Binding a tryptophan-bearing helical surface of a PadR-family protein

A tryptophan, with its broad indole ring, was the most distinctive residue of the site, lying on a helix among alanines and a leucine. The target was a PadR N-terminal domain-containing transcription regulator from Actinomycetota, possibly one domain of a longer protein, and the binder was a 64-residue minibinder with three helices. Nothing was tested in the laboratory: all structures and effects on binding were model predictions.

Target sequence: MSSTRLFVLGALAKGGPMHGHQLRRMAQIDRTELWTDIKPGSLYGVLHRMQAEGIITAVRSEQEGNRPERTVYAITDEGRNEFRFLREKALRDTKLRPDPIDLALQNAQDMNESELRAILENLRAVVAGELEAWRNLQSAAAPHIAGLERIIIQHTEARLRAEVEWHDELLARLPELLAELAGSAAESRD

Starting binder sequence: KKKKKSSISILLLQQLFRILMDAKRNGSTDPEKLVERFMELFDDDDDDLFEIVLKIVEKFLKKR

In silico complex, binder last:
């Protein structure tokens, strides 16, 4: 919800008036789930709602058909206030999001160690490959990155590195952790 | 002409990363075609951006 509004208002505040289709293309690029959870079809509804609230406005209509994405949107003064509010809220948000792998591990008690290890080793290899590829891309792009973008881009590497480290710890302790689970299950049957 | 157009955002880099990872998986490693696909997503004909992204892609593909 607020991530989509923050994305749109931030883009318009930084880049000035934009066509709806430009905003849509920018939102579709963020399918990596790092910034927003925007479905392609829902952006038009969000833009319509934001316009009805008065935080963006249509400054030029480019009618080459009846498609809303041809409308040029600009941020309003009310929109700038909303942007500052949403930015502050995002900077203070400390809530971690659930990770589906945690739920899968919670429910892995009936899997044997060999099967689970094979799955986790493959996943660890994928994440490690992504870490190396991201590092290589950062290195290649370094001359063209400036300001706070440097630390934002490093934040992605930090997350990938933490994932690899967590997978290493999990694999190293897997026999021990499964043995604890088996012992606990035997006791509770009494 | 002198504004900050040589700066690349995290959003651009993330999309470029996805294109490059898909290309490696599919074996499609022609740098110029990959950059053309990238530039089409932004509806952008900026020749300076094209050259910057091309250099990045070429460096990335050499580091495997």

Each candidate was compared with the best design so far, called the reference. Replacements were all in the binder, and residues in three-letter form belong to the target unless assigned to the binder.

The first candidate changed isoleucine 10 to phenylalanine in the first helix, where the isoleucine had touched Trp134, Glu149, Ile152 and Ile153. It ranked better and became the reference. The ring lost the side-chain contact with Glu149 but kept the others, along with a backbone hydrogen bond to that glutamate. A larger aromatic group probably filled this hydrophobic patch more completely.

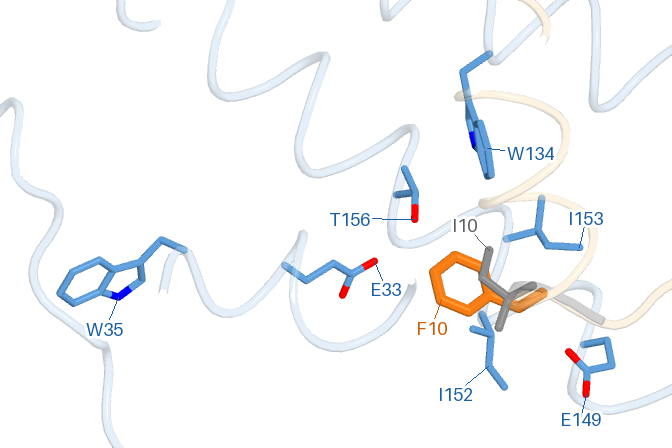
Isoleucine 10 to phenylalanine near Trp134, Ile152 and Ile153, with the old side chain gray, the new one orange and target residues blue. Only one of the repeated predictions is pictured each time, with dashes for its possible hydrogen bonds; the text counts only contacts that most of the models share.

One turn along, leucine 13 to phenylalanine altered a residue resting against Trp134, Leu137 and Ile153. The candidate scored above the reference and was carried forward. Phenylalanine retained those neighbors and also reached Gln138, Ala141 and Ile145, suggesting that leucine had left part of a pocket empty.

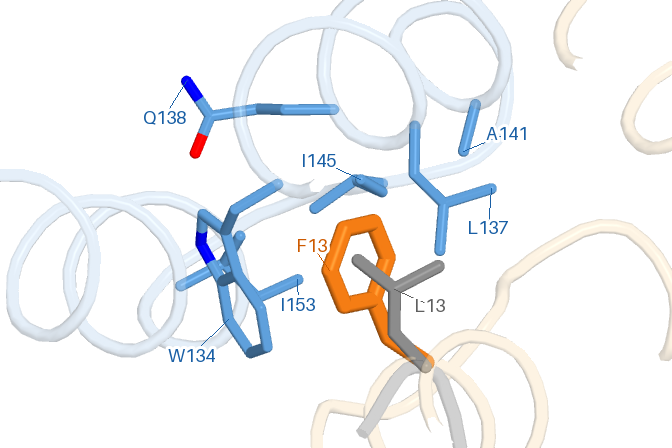
Leucine 13 to phenylalanine among Trp134, Leu137, Gln138, Ala141, Ile145 and Ile153.

Serine 7 to lysine fell in the N-terminal loop, where the serine only grazed His144. The replacement was predicted to be tolerated, without gain, and was not kept. Lysine was equally peripheral, although the binder's Gln14 lost touch with Ile29.

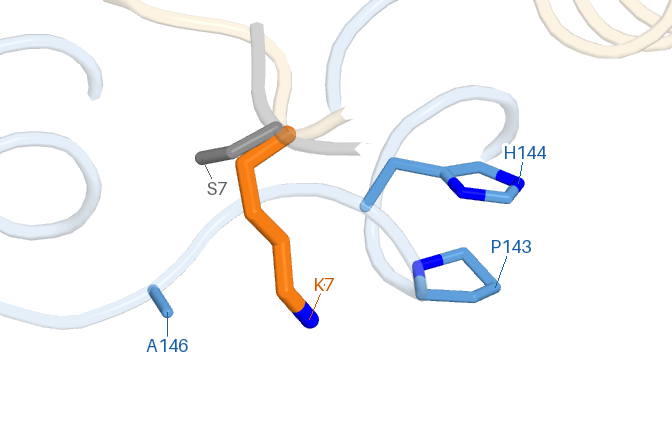
Serine 7 to lysine beside Pro143, His144 and Ala146.

In the third helix, isoleucine 56 to glutamate replaced a side chain lying against Ala140, Ala141 and His144. This candidate ranked far worse, and no reliable bound arrangement emerged. Burying a carboxylate against alanines would strip it of water with little compensation, a likely cause.

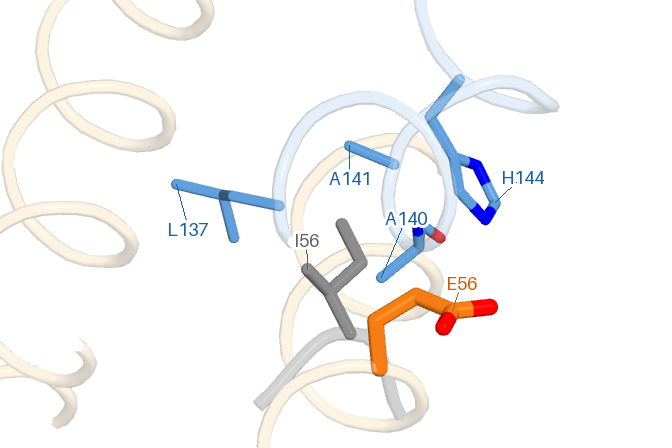
Isoleucine 56 to glutamate near Ala140, Ala141 and His144, with the variant laid onto the earlier pose.

Arginine 18 to proline was paired with lysine 59 to alanine; the old residues touched Ile29 and Ala140, respectively. Predicted affinity was much lower. Alanine still met Ala140, while proline only brushed Arg31. Proline lacks the amide hydrogen needed for helical bonding and may have distorted the first helix, though its effect was not isolated.

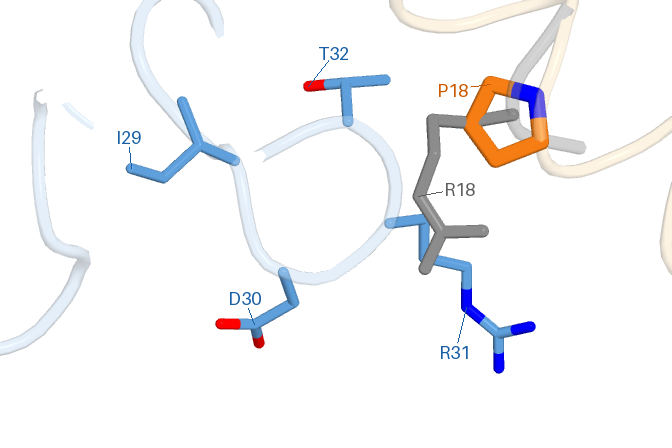
Arginine 18 to proline near Ile29, Asp30, Arg31 and Thr32.

Another candidate combined phenylalanine 13 to serine, in the pocket beside Trp134, with phenylalanine 60 to tyrosine, at a position facing Ala133, Asn136 and Leu137. It scored far below the reference and could not be placed on the target with confidence. Serine, small and polar, would leave the pocket largely vacant, making it the likelier cause.

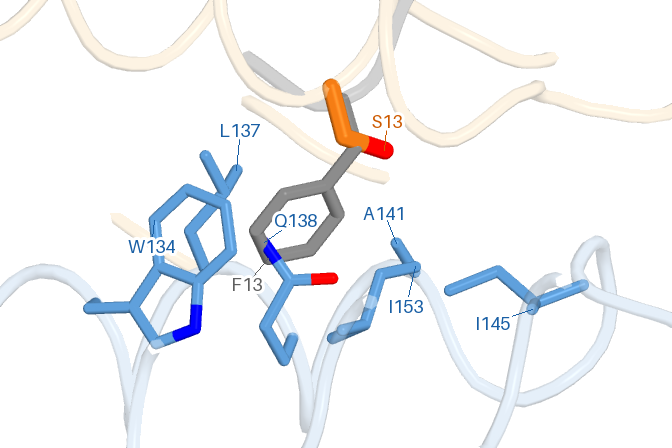
Phenylalanine 13 to serine among Trp134, Leu137, Ile145 and Ile153.

Phenylalanine 13 to tyrosine, in the same pocket, came with glutamine 15 to asparagine. The glutamine had touched Ile29 and hydrogen-bonded to the Arg25 backbone. The pair underperformed in silico. Tyrosine kept the pocket contacts and added hydrogen bonds to the backbone of Trp134 and Gln138; asparagine bonded to the Asp30 backbone, and the binder's Arg18 to that of Ile29. These bonds may not have repaid the cost of burying polar groups, but neither replacement could be blamed individually.

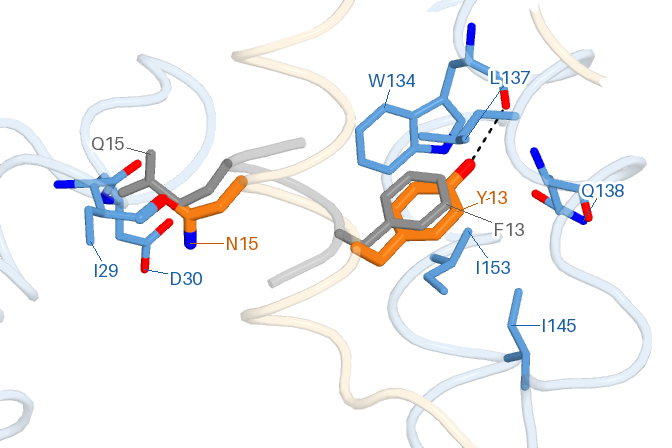
Phenylalanine 13 to tyrosine and glutamine 15 to asparagine, with Trp134, Gln138, Ile29 and Asp30.

Glutamine 15 to arginine and arginine 18 to glutamine exchanged two residues that both touched Ile29, the former also bonding to Arg25. The ranking was essentially unchanged, and the reference stood. The new arginine skimmed Gln28 and Ile29, the glutamine skimmed Leu34 and Trp35, and the binder's Gln14 left Ile29. The original contacts at this edge appeared dispensable.

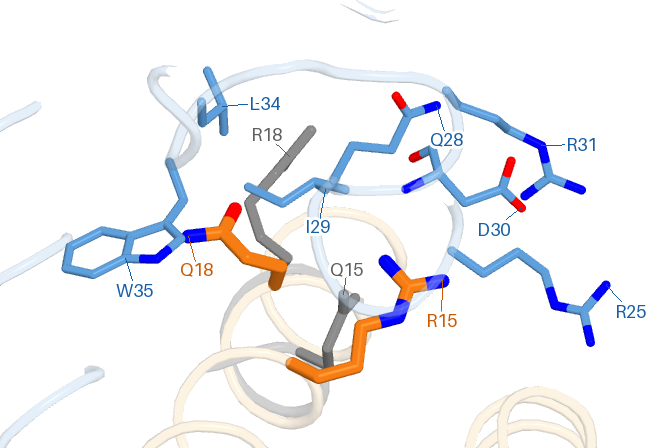
Glutamine 15 to arginine and arginine 18 to glutamine, with Arg25, Gln28, Ile29, Leu34 and Trp35.

The following candidate joined isoleucine 8 to tryptophan, phenylalanine 10 to asparagine, leucine 20 to methionine and phenylalanine 60 to glutamine. The isoleucine had shared a backbone hydrogen bond with His144, the leucine touched Leu137, and the rings lay against Trp134 and Leu137, respectively. The set was predicted to be severely damaging. Tryptophan kept the backbone bond and reached Ala141, and methionine still met Leu137. However, asparagine lost Trp134 and Ile153, glutamine retained only Asn136, and the third helix lost further contacts. Trading rings for amides plausibly removed too much hydrophobic surface.

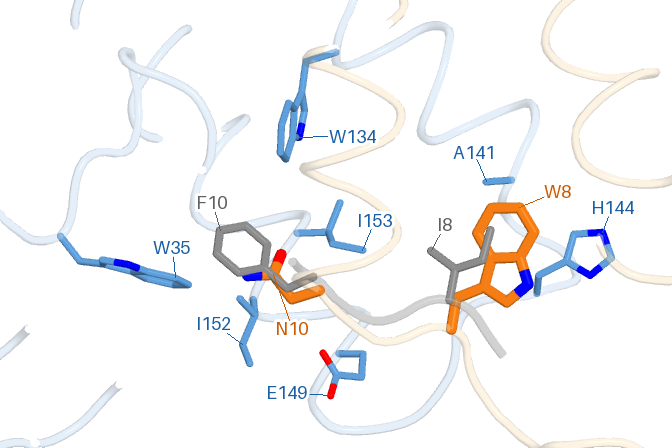
Phenylalanine 10 to asparagine and isoleucine 8 to tryptophan, with Trp134, Ala141, His144 and Ile153.

Phenylalanine 60 to tyrosine was then made alone, at the position touching Ala133, Asn136 and Leu137. It scored level with the reference and was not retained. Tyrosine kept the same neighbors, so there was apparently room for a hydroxyl. This pointed to serine 13 as the source of the earlier loss.

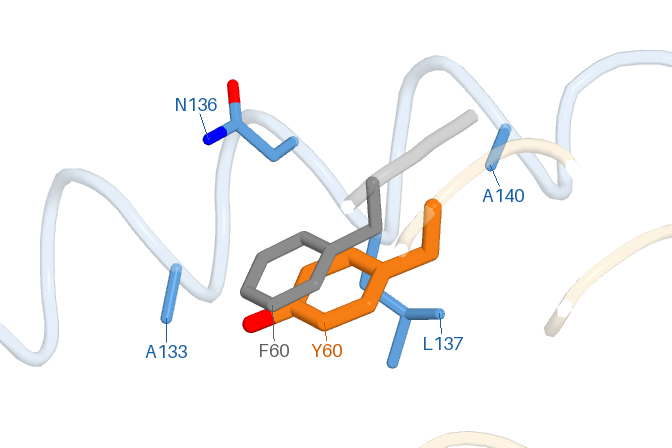
Phenylalanine 60 to tyrosine beside Ala133, Asn136, Leu137 and Ala140.

Leucine 11 to tyrosine, phenylalanine 13 to tyrosine, glutamine 14 to asparagine and leucine 20 to lysine all altered the first helix. In order, the old residues met Phe7 and Met26, the Trp134 pocket, Ile29 and Trp35, and Leu137. The candidate ranked far worse, with no dependable binding geometry. Adding polar groups and a charge along a largely hydrophobic face was a plausible collective cause.

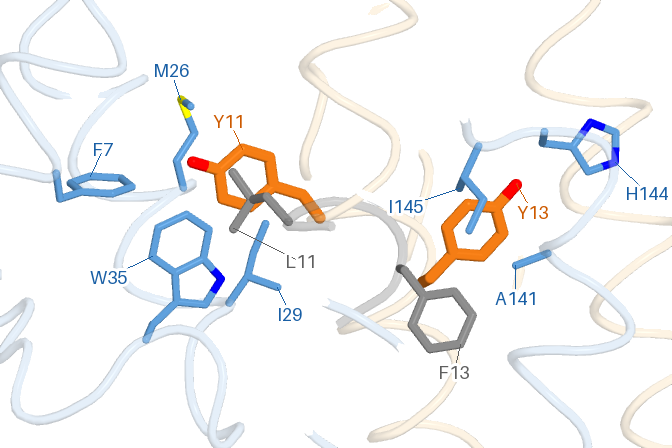
Phenylalanine 13 to tyrosine and leucine 11 to tyrosine, with Phe7, Met26, Trp35 and Ile145.

Serine 7 to lysine, at the fringe of His144, returned with glutamine 15 to alanine, which removed the side chain that touched Ile29 and bonded to Arg25. This candidate outperformed the reference in silico and replaced it. Alanine kept the Ile29 contact without the hydrogen bond. Since the lysine alone had been neutral, the gain probably came from alanine, which favors helices and might fit more easily against Ile29.

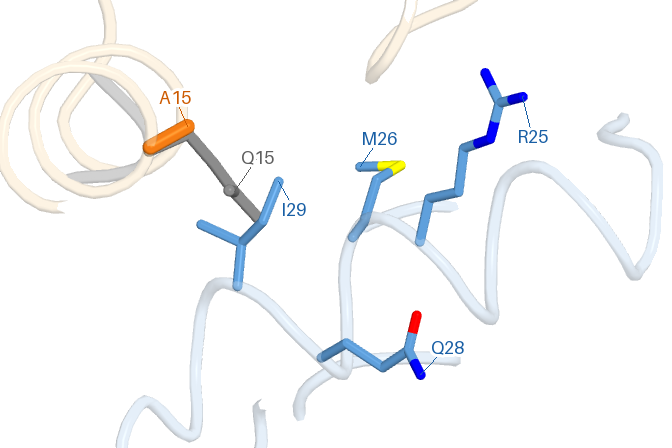
Glutamine 15 to alanine near Arg25, Met26, Gln28 and Ile29.

Isoleucine 8 to serine was combined with glutamate 40 to glutamine, aspartate 43 to tryptophan and lysine 63 to glutamate. The isoleucine had lain against His144 and bonded to its backbone, residues 40 and 43 were near Arg25, and the lysine touched Asn136. Predicted affinity was far lower. Tryptophan gained His19, His21 and Gln22, and glutamate still met Asn136, but serine left His144 for Glu149, and position 40 lost its backbone bond to Arg25. The lost attachments may have outweighed the new surface.

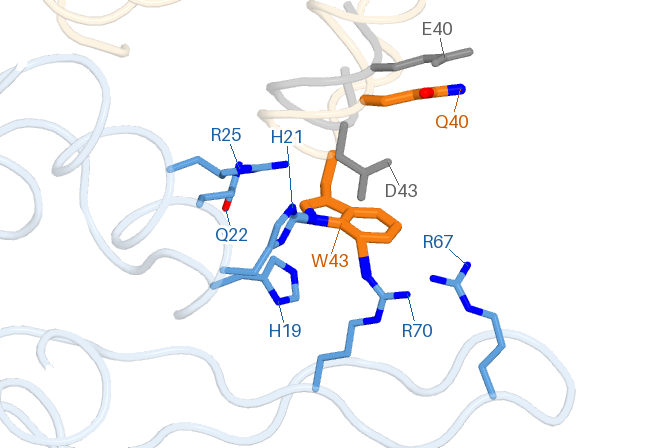
Aspartate 43 to tryptophan and glutamate 40 to glutamine, with His19, His21, Gln22 and Arg25.

Near the C-terminus, lysine 63 to serine shortened a residue touching Asn136. It was predicted to be neutral and was set aside. Serine kept the contact and added a hydrogen bond, perhaps worth little where water could compete for it.

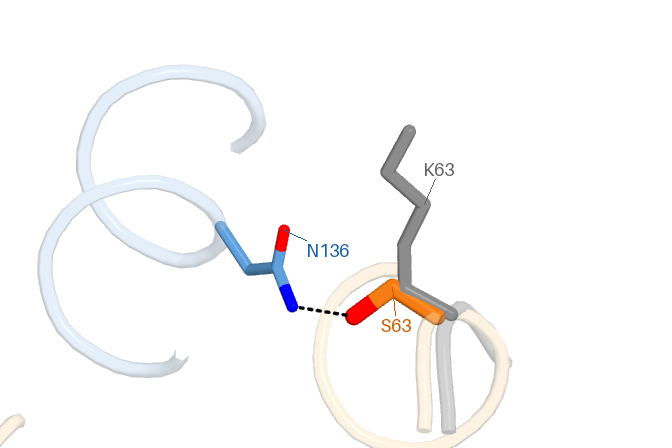
Lysine 63 to serine beside Asn136.

A further candidate carried serine 6 to proline, arginine 18 to glutamine, aspartate 44 to serine and lysine 63 to serine. Loop positions 6 and 44 had no lasting contact, the arginine touched Thr32 and bonded to its backbone, and the lysine met Asn136. The combination was predicted to be advantageous and became the reference. Proline grazed His144, glutamine stayed against Thr32 without the bond, serine 63 remained at Asn136, and the binder's Leu11 gained Phe7. These small shifts did not clearly explain the gain, although proline may have stiffened the loop.

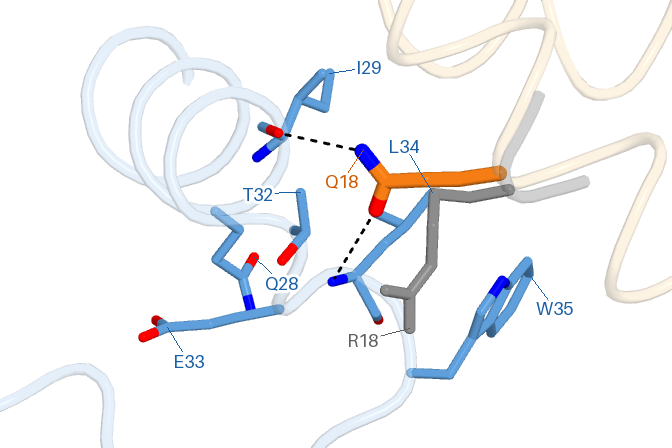
Arginine 18 to glutamine near Ile29, Thr32 and Trp35.

Lysine 7 to leucine, leucine 16 to isoleucine, methionine 21 to phenylalanine and phenylalanine 42 to tryptophan were made together. In order, the old residues grazed His144, touched Leu137, met Glu130 and Ala133, and lay against Ile29. The candidate scored below the reference. Leucine settled against His144 and Ala146, and the ring at 21 added Gly129, but the binder's Gln18, Leu20 and Ser63 lost their contacts. Extra bulk may have shifted an already close fit.

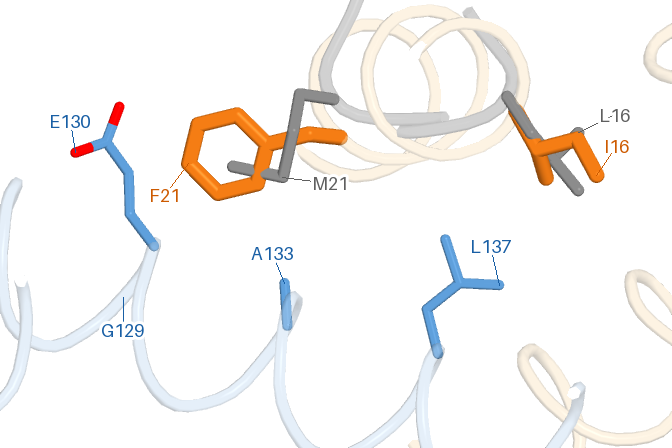
Methionine 21 to phenylalanine and leucine 16 to isoleucine, with Gly129, Glu130, Ala133 and Leu137.

Leucine 20 to alanine, at a position touching Leu137, accompanied arginine 37 to lysine, which had no persistent target contact. The pair ranked worse. Neither new residue held on to the target, and the binder's Glu40 lost its backbone bond to Arg25. Uncovering Leu137 was the simplest explanation, though an indirect effect of the lysine remained possible.

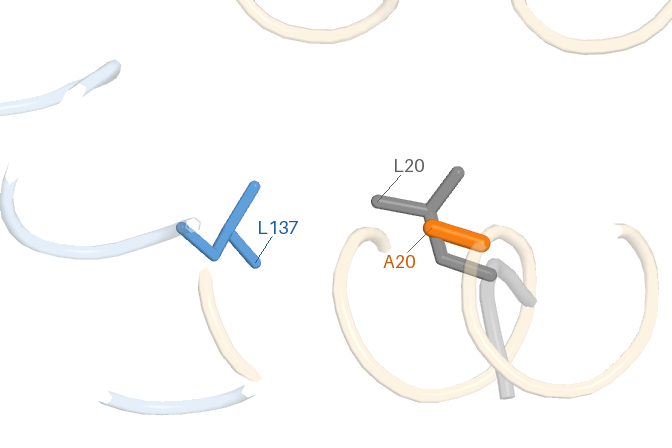
Leucine 20 to alanine beside Leu137.

Lysine 4 to leucine and isoleucine 8 to glutamate both altered the N-terminal loop, where the lysine had no stable partner and the isoleucine held His144 by contact and backbone bonding. The candidate underperformed by a wide margin in silico. Leucine took over the backbone bond, glutamate merely brushed Glu149, and contacts with Phe7, Thr32 and Ala133 were lost. The loop seemed to have slipped, possibly because it lost its hydrophobic anchor and brought like charges together.

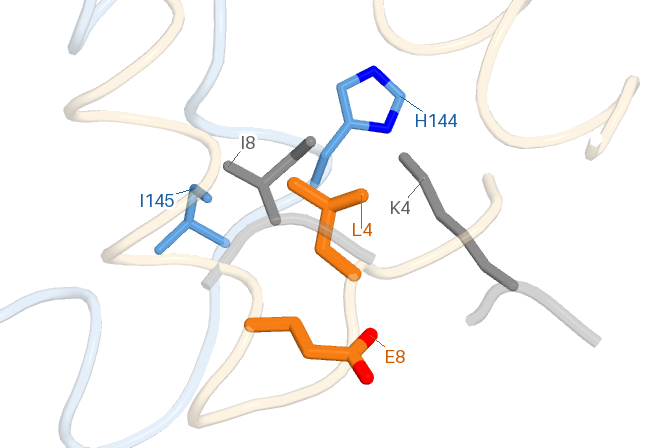
Isoleucine 8 to glutamate and lysine 4 to leucine near His144 and Ile145, with the old binder laid onto the new pose.

The best design was therefore the reference that acquired proline 6. It also carried lysine 7, phenylalanines 10 and 13, alanine 15, glutamine 18, and serines 44 and 63. It ranked far better than the start, with a confidently predicted interface.

Final binder sequence: KKKKKPKISFLLFQALFQILMDAKRNGSTDPEKLVERFMELFDSDDDDLFEIVLKIVEKFLKSR

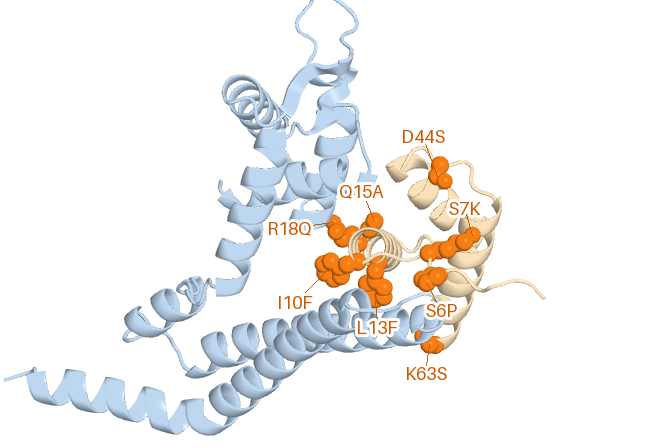
The final complex, with the target pale blue, the binder pale orange and side chains that differ from the start as orange spheres.

Overall, the predictions favored hydrophobic coverage of the surface around Trp134 and Leu137. The clearest preferences were for phenylalanine at binder positions 10 and 13 and an uncharged hydrophobic residue, here isoleucine, at 56. Evidence from combined replacements supported isoleucine 8 at His144, leucine 20 at Leu137 and a small alanine 15 at Ile29. Position 60 accepted phenylalanine or tyrosine, while 7 and 63 accepted serine or lysine. The binder's Phe17 also lay against Trp134 and Leu137 but was never varied. The predictions disfavored charged or small polar residues at the hydrophobic anchors and, less certainly, proline within the first helix. Extra hydrogen bonds or bulk at the rim were not in themselves enough to raise predicted affinity.